Redesigning a minibinder against ribosome-binding factor A

The target is ribosome-binding factor A from Acidobacteriota, possibly a single domain of it.

Target sequence: MEQRALKHHRERLGEAIREEIGAILEGELGDPRIGLVTVSEVMIASNGKSAIVLVAVAGEEQEAVDTLEGLAAATGYIRHEVAARLGLRVAPELLFRLDQTERYGGRVEELLKRVNKRKKSSR

Starting binder, the first reference: MSEEEEKLEEELAEELIRYLKSNPSKMKEYLKLMIKAAKSRKGIKELFDFLSDVLDEMGIPPKIQLIIIDIVFKEYEVYAELEKLLKQ

Computed backbone of the complex, before any changes:
């Protein structure tokens, strides 16, 4: 009973965070690495301490990589702004990840290329 | 990625695995959730919740928890593709 109410609250909070991050991404970040990006979903952990922010990035894979690097660099700012705008005493820590639902089929080939590039030795 | 950063990530992932090995019921659930995460976004959320709880129990700060979780997520994606190719 209590767990179901907390889960519903987390879902509403996730939607609110998604909206605020969307507004921040539309023109409040000056990092040139950040391309055209949309927040697909915010997954808040059940313990409320962290969240995964799934984003969709326009363009090719390099644009997605660059955007994720820029978002990672801006995470502290985004977290602070989200907390302030939503009146949260403690906002969850944020991890940005690419929303990969439609691109899943080529993942193994990509990962195999990374393994080969590492050459069985540390870089 | 520098060699130093790779070693830190490996050490963080190894610490999680050592903790799970010392608690067989949690290791079993972890492996089940890795399989579920390979199949669906709902499974990804369940794995995320499990890892967050385990890492919090280990006393790891949330920011570091997310680094470890990101490493694990890279691993389940490999398993997801291998499962597709091997089955089914």
């Amino acid at each position: 009973m209590e767990q179901r109410a907390l889960k519903h609250h987390r879902e509403r909070l996730g939607e609110a965070i998604r909206e605020e991050i969307g507004a921040i991404l539309e023109g409040e970040l000056g990092d040139p690495r950040i391309g055209l990006v949309t927040v697909s979903e915010v997954m808040i952990a059940s313990n409320g301490k962290s969240a995964i922010v799934l984003v969709a990035v326009a363009g090719e894979e390099q644009e997605a990589v660059d955007t994720l690097e820029g978002l990672a660099a801006a995470t502290g700012y985004i977290r602070h702004e989200v907390a302030a705008r939503l009146g949260l005493r403690v906002a969850p820590e944020l991890l940005f990840r690419l929303d990969q639902t439609e691109r899943y089929g080529g993942r193994v080939e990509e990962l195999l290329k990374r393994v080969n590039k590492r050459k069985k030795s540390s870089r | 990625m520098s060699e130093e950063e790779e070693k830190l990530e490996e050490e963080l992932a190894e610490e999680l695995i050592r903790y799970l090995k010392s608690n067989p019921s949690k290791m079993k659930e972890y492996l089940k959730l890795m399989i579920k995460a390979a199949k669906s976004r709902k499974g990804i959320k369940e794995l995320f919740d499990f890892l967050s709880d385990v890492l919090d129990e280990m006393g790891i700060p949330p920011k570091i928890q997310l680094i470890i979780i990101d490493i694990v997520f890279k691993e389940y994606e490999v398993y997801a593709e291998l499962e597709k190719l091997l089955k089914q």

Everything that follows, structures and outcomes alike, was computed by a model judging the interface; nothing was measured, and whether any of these designs really binds is unknown.

1. The first variant carried E6I in helix 1 and D49N in helix 3 of the binder. Basically, the pair was predicted to push binding nowhere, and the reference stayed as it was. E6 did not touch the target, and neither did I6. D49 hydrogen-bonded through its side chain to the backbone of target S46, in a loop, and N49 kept that bond. Asparagine is about the same size as aspartate and still polar, which probably explains why losing the charge cost little.

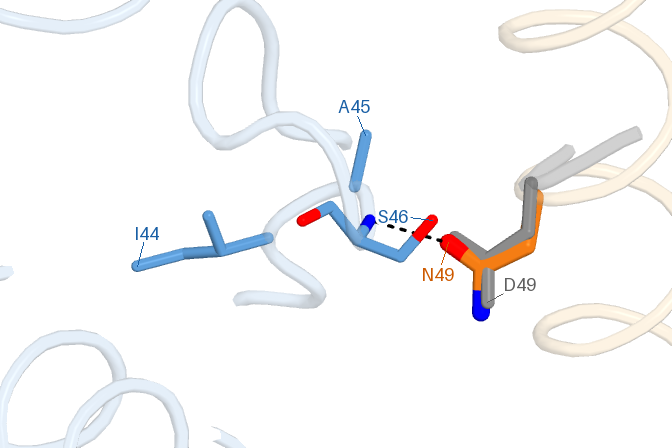
Close-up of the binder mutation D49N, with the old side chain in gray, the new one in orange and target residues I44, A45 and S46 in blue. The close-ups each come from a single predicted structure, whose polar contacts are dashed; the text goes by what most predictions agree on, which may be fewer bonds.

2. The next variant combined F48Y in helix 3 with P62Q and L66I in helix 4. Binding affinity following these mutations turned out far lower in the model, so the reference was kept. F48 had sat against target M43, A45, S50, A51 and I52, P62 against target K49, and L66 against target S50, E93, L94 and L95. The model settled on no reliable placement for the variant, so its new contacts cannot be read. Tyrosine's added hydroxyl may have suited the largely nonpolar surroundings of F48 poorly, but the three mutations cannot be separated.

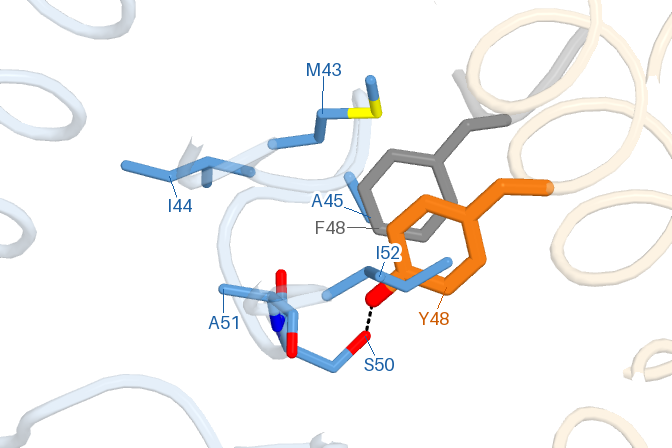
Close-up of the binder mutation F48Y, with target residues M43, I44, A45, S50, A51 and I52.

3. This variant held R41H and S52L in helix 3 and A80N in helix 4. Binding to the target under the three mutations was predicted to be severely impaired, and the reference did not change. R41 had lain against target E41, M43 and L54 and formed salt bridges with target E41 and D99. S52 only grazed target A45, N47 and S50, and A80 only grazed target Y104. Again the model gave no dependable placement. Histidine is shorter than arginine and usually carries less positive charge, so the acidic pair on the target was probably served less well.

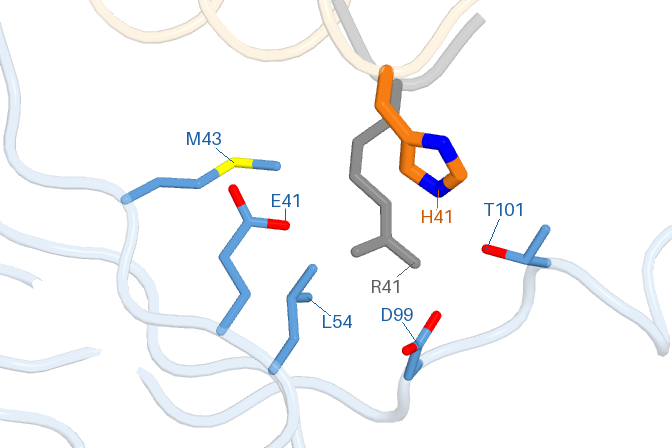
Close-up of the binder mutation R41H, with the variant laid onto the earlier design's pose and target residues E41, M43, L54, D99 and T101 drawn.

4. R41H appeared again, now with F48M, both in helix 3. Scoring of this variant against the target placed it far below the reference, by prediction, so neither mutation was carried forward. H41 replaced the arginine's salt bridges with hydrogen bonds to target E41 and D99 and also touched target T101. M48 kept most of the phenylalanine's neighbors but lost target S50. The binder shifted, and two contacts elsewhere disappeared: D56 with target K49 and E81 with target Y104. The weaker charge pairing at position 41 is a likely contributor, though F48M may have mattered as much.

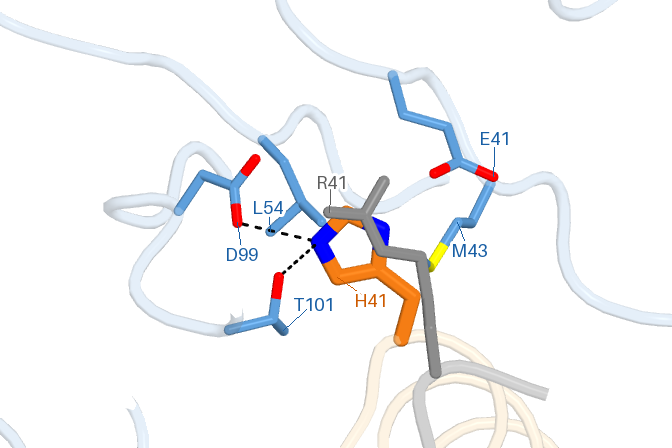
Close-up of the binder mutation R41H, with target residues E41, M43, L54, D99 and T101.

5. Here D56Y in helix 3 was joined by D70V in helix 4. Upon these mutations, the complex with the target was predicted to form far less readily, and the reference stood. Both aspartates had made salt bridges, D56 with target K49 and D70 with target R97, and D70 also rested against target L95. The variant's placement was too uncertain to show what replaced them. Neither tyrosine nor valine carries a negative charge, so both salt bridges were presumably given up; which loss weighed more is unknown.

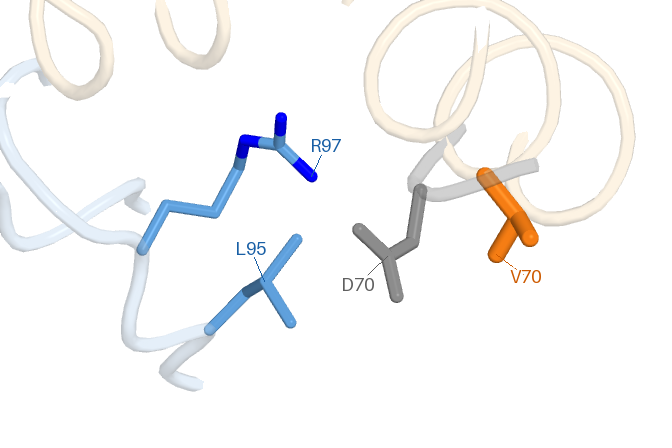
Close-up of the binder mutation D70V, with the variant laid onto the earlier design's pose and target residues L95 and R97 drawn.

6. D49L and D56E in helix 3 were combined with F73Y in helix 4. Basically, the trio was predicted to push binding nowhere, and the reference was retained. L49 gave up the hydrogen bond to the backbone of target S46 but nestled against target A45. E56 exchanged the salt bridge with target K49 for a hydrogen bond to target N47. Y73 kept its predecessor's neighbors, target I52 and R97. The binder also shifted, with R41 losing target M43, F48 losing S50 and E81 losing Y104. Gains and losses may have balanced, though the contacts don't show which mattered.

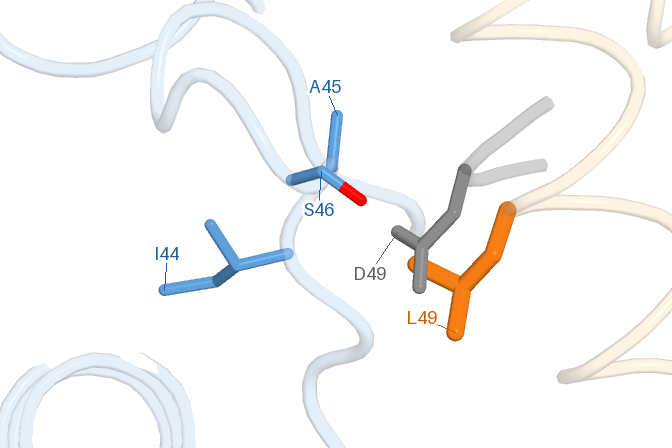
Close-up of the binder mutation D49L, with target residues I44, A45 and S46.

7. E77N and E81I both fell in helix 4. Binding affinity following the two mutations turned out essentially unchanged in the model, leaving the reference in place. E77 had formed a salt bridge with target R97 and leaned on target Y104, which E81 also touched. N77 and I81 reached nothing on the target. As the binder shifted, D56 gained a hydrogen bond to target N47, while Y79 met target L111 and L86 met target V115. These new contacts may have made up for the lost ones.

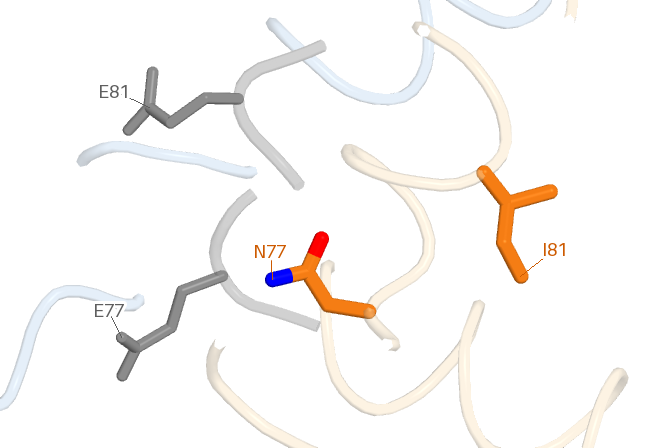
Close-up of the binder mutations E77N and E81I, with the old binder laid onto the new pose and no target residue close enough to be drawn.

8. The next variant carried D49R and D56Y in helix 3 and L82F in helix 4. Binding to the target under these mutations was predicted to be severely impaired, so the reference remained. D49 had held the backbone of target S46 and D56 had paired with target K49, whereas L82 had no contact to lose. No trustworthy placement emerged. Replacing D56 with tyrosine removed the negative charge facing a target lysine, a plausible cost, but D49R changed size and charge at the same time and cannot be excluded.

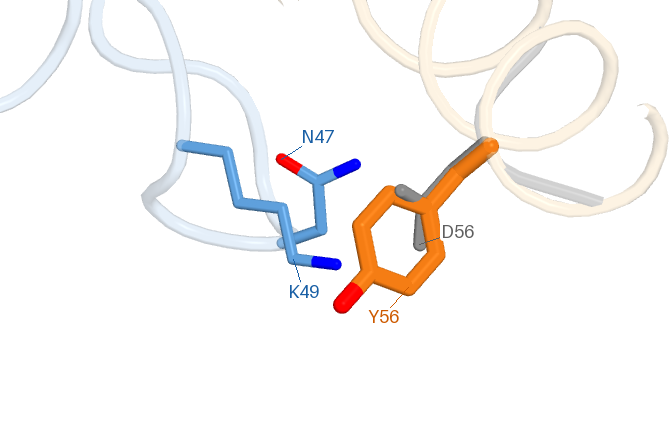
Close-up of the binder mutation D56Y, with the variant laid onto the earlier design's pose and target residues N47 and K49 drawn.

9. E77T was paired with K84R, both in helix 4. Scoring of this variant against the target placed it level with the reference, by prediction, and the reference was kept. T77 lost the salt bridge with target R97 but still touched target Y104. Residue 84 was clear of the target as lysine and as arginine. The salt bridge at position 77 therefore seems to have contributed little.

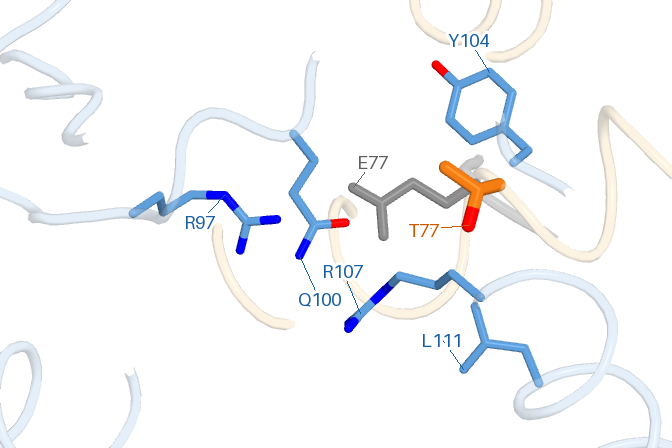
Close-up of the binder mutation E77T, with target residues R97, Q100, Y104, R107 and L111.

10. Position 77 changed again, as E77Q, together with K84W. Upon these mutations, the complex with the target was predicted to form about as readily as before, and the reference held. Q77 kept its contact with target Y104 and exchanged the salt bridge with target R97 for a hydrogen bond to target Q100. W84 reached target V108, which the lysine had not. The binder shifted, and D56 gained a hydrogen bond to target N47. The contacts don't explain why these additions brought no gain.

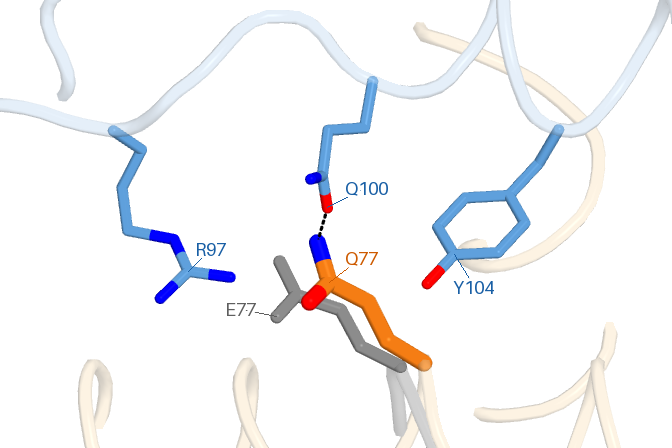
Close-up of the binder mutation E77Q, with the old binder laid onto the new pose and target residues R97, Q100 and Y104 drawn.

11. K45Q in helix 3 came with I69V in helix 4. Basically, the pair was predicted to push binding upward, and both mutations passed into the new reference. Q45 stayed against target M43, as the lysine had been, and added a hydrogen bond to the backbone of target I44. V69 made only slight contact with target I52 and L95. Elsewhere, D49 gained a salt bridge with target R10, and D56 exchanged its salt bridge with target K49 for a hydrogen bond to target N47, while E81 lost target Y104. The added polar contact at Q45 may have helped, but I69V was not tested apart from it.

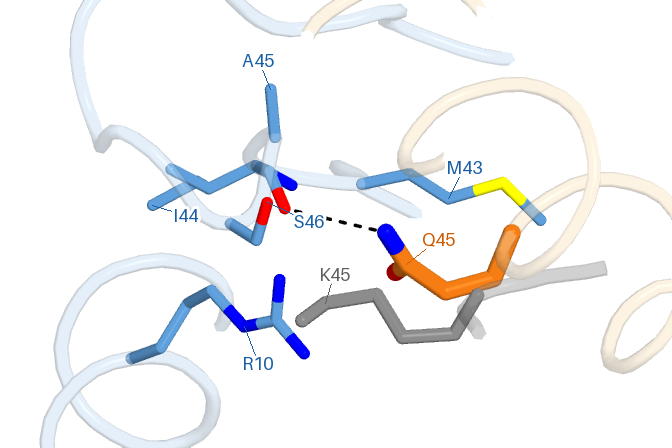
Close-up of the binder mutation K45Q, with target residues R10, M43, I44, A45 and S46.

12. S52V in helix 3 and K74N in helix 4 were added to that reference. Binding affinity following the two mutations turned out higher in the model, and both were carried forward. V52 settled against target A45, where the serine had made only marginal contact. N74 formed a hydrogen bond to target R97, which the lysine had merely brushed. Valine's larger nonpolar surface suits an alanine neighbor, and asparagine avoids setting a positive charge beside an arginine; either change, or both, could account for the gain.

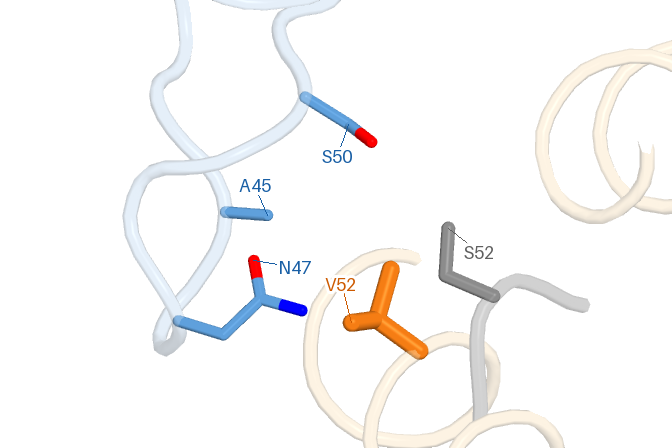
Close-up of the binder mutation S52V, with target residues A45, N47 and S50.

13. This variant combined I44Q and D49N in helix 3 with E77H in helix 4. Binding to the target under the trio was predicted to be improved, and all three mutations joined the reference. Q44 stayed against target M43 and added a hydrogen bond to target T101. N49 gave up the salt bridge with target R10 but kept its hold on the backbone of target S46. H77 exchanged a salt bridge with target R107 for contact with the aromatic ring of target Y104. D53 lost a hydrogen bond to target S46, while R41 and F48 gained contact with target E41 and M43 respectively. The extra hydrogen bond at Q44 is one likely contributor, not a proven one.

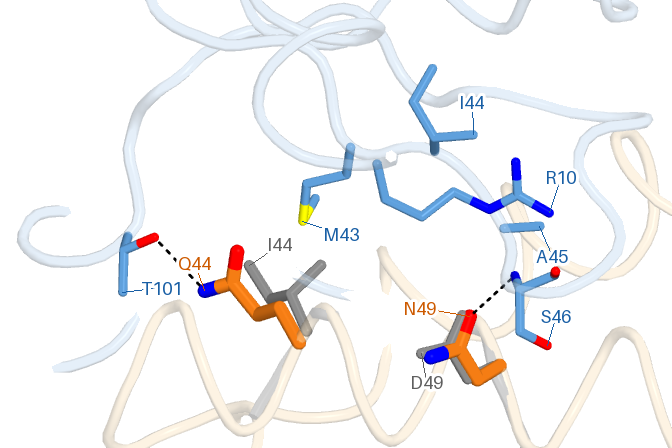
Close-up of the binder mutations D49N and I44Q, with target residues R10, M43, I44, A45, S46 and T101.

14. A80G and K84R, both in helix 4, came next. Scoring of this variant against the target placed it level with the reference, by prediction, so the reference did not change. Neither position touched the target before or after mutation, which fits the flat result.

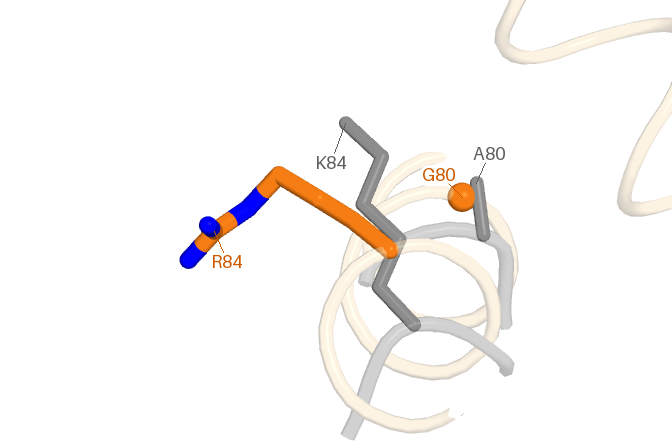
Close-up of the binder mutations K84R and A80G, with no target residue close enough to be drawn.

15. Q44N in helix 3 was combined with Y76R in helix 4. Upon these mutations, the complex with the target was predicted to form far less readily, and Q44 and Y76 were retained. N44 lost the hydrogen bond to target T101 and made only faint contact with target M43. Residue 76 met nothing on the target in either form. The binder shifted, and R41 lost its salt bridge with target E41 and its contact with target M43, despite small gains elsewhere. Asparagine is shorter than glutamine, which may explain the lost reach, although Y76R could have contributed indirectly.

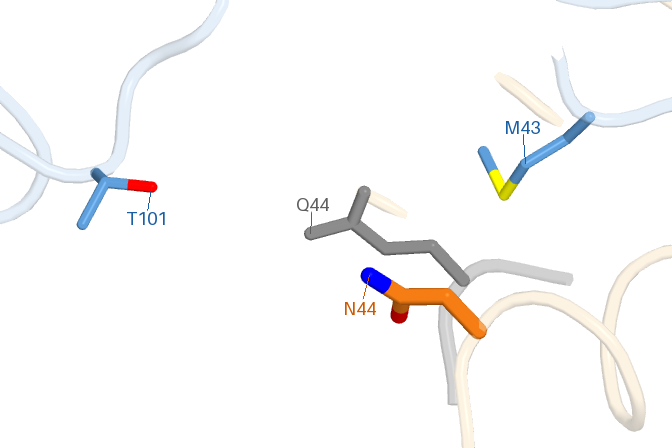
Close-up of the binder mutation Q44N, with target residues M43 and T101.

16. E9N in helix 1 and S25D in helix 2 formed the next variant. Basically, the pair was predicted to push binding nowhere, and the reference was unchanged. Both positions were away from the target before and after mutation. The binder's placement did shift, but without a meaningful predicted effect.

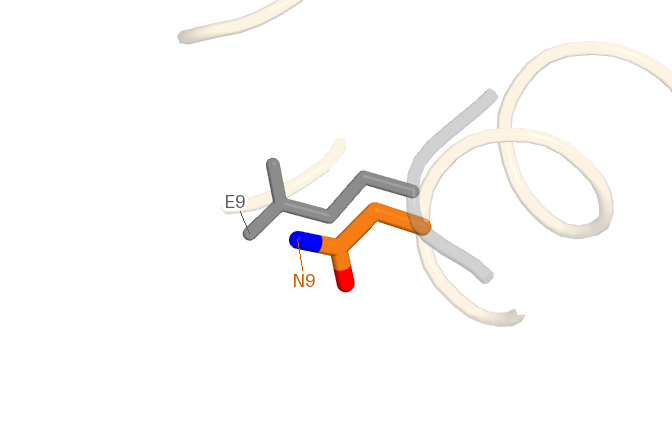
Close-up of the binder mutation E9N, with no target residue close enough to be drawn.

17. D56N in helix 3 was joined by L66F and E81N in helix 4. Binding affinity following the three mutations turned out far lower in the model, so none was kept. N56 lost the hydrogen bond to target N47 and scarcely met it. F66 retained the leucine's neighbors, target S50, E93, L94 and L95, while residue 81 touched nothing in either form. Nearby, V52 came away from target A45 and P62 from target K49. Phenylalanine's greater bulk may have disturbed this region, but D56N could equally be involved.

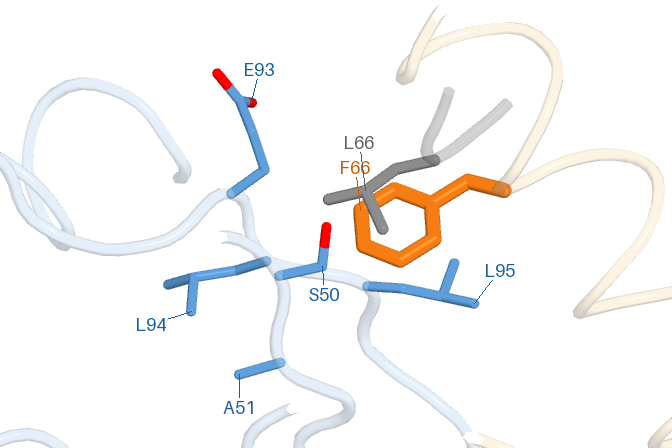
Close-up of the binder mutation L66F, with target residues S50, A51, E93, L94 and L95.

18. The last variant carried K63M and L66D, both in helix 4. Binding to the target under the two mutations was predicted to be severely impaired, and the reference stood. M63 lost the lysine's contact with target E93. D66 gained a hydrogen bond to target S50 but gave up the nonpolar contacts with target L94 and L95 and brought its negative charge close to that of target E93. That repulsion, together with the lost nonpolar contact, probably hurt, though K63M may have added to the damage.

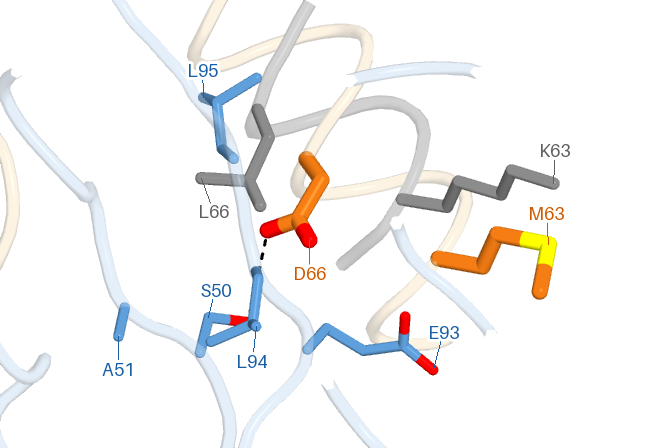
Close-up of the binder mutations L66D and K63M, with target residues S50, A51, E93, L94 and L95.

The best design overall was therefore the reference established by I44Q, D49N and E77H, which also carried K45Q, I69V, S52V and K74N. It was predicted to bind far better than the starting binder.

Final binder: MSEEEEKLEEELAEELIRYLKSNPSKMKEYLKLMIKAAKSRKGQQELFNFLVDVLDEMGIPPKIQLIIVDIVFNEYHVYAELEKLLKQ

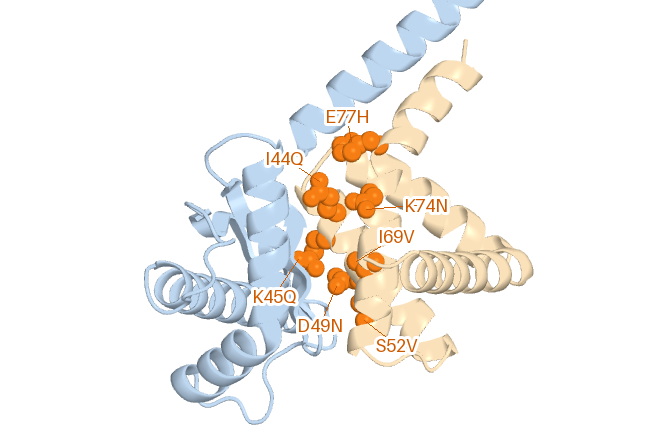
The whole final complex, with the target in pale blue, the binder in pale orange and the side chains that differ from the start shown as orange spheres.

What this target wants, as far as the predictions go, is a binder that presents two helices, 3 and 4, with nonpolar side chains at the center and matched polar or charged ones around them. At the center, the predictions favor phenylalanine at 48 and leucine at 66. Every replacement tried at either position accompanied a large predicted loss, though always alongside other mutations. Valine at 52, against target A45, came with a gain, whereas leucine there appeared in a variant that failed badly.

Around that center, they favor arginine at 41, facing target E41 and D99, and aspartate at 70, facing target R97. At 56, a side chain able to hydrogen-bond to target N47 or pair with target K49 looks best: glutamate was tolerated in company, while tyrosine and asparagine appeared only in variants that fared far worse. Glutamine at 44 and 45 and asparagine at 74 arrived with gains and added hydrogen bonds, but none was tested alone. Shortening Q44 to asparagine coincided with a large loss.

Other positions look more forgiving. Residue 49 accepted asparagine and, in one combination, leucine, while arginine appeared only in a failed variant. Residue 77 accepted several polar side chains, and changes at 84 did little. The predictions advise against placing acid near target E93, removing the negative charges that face the target's basic residues, or expecting much from positions that never reach the target.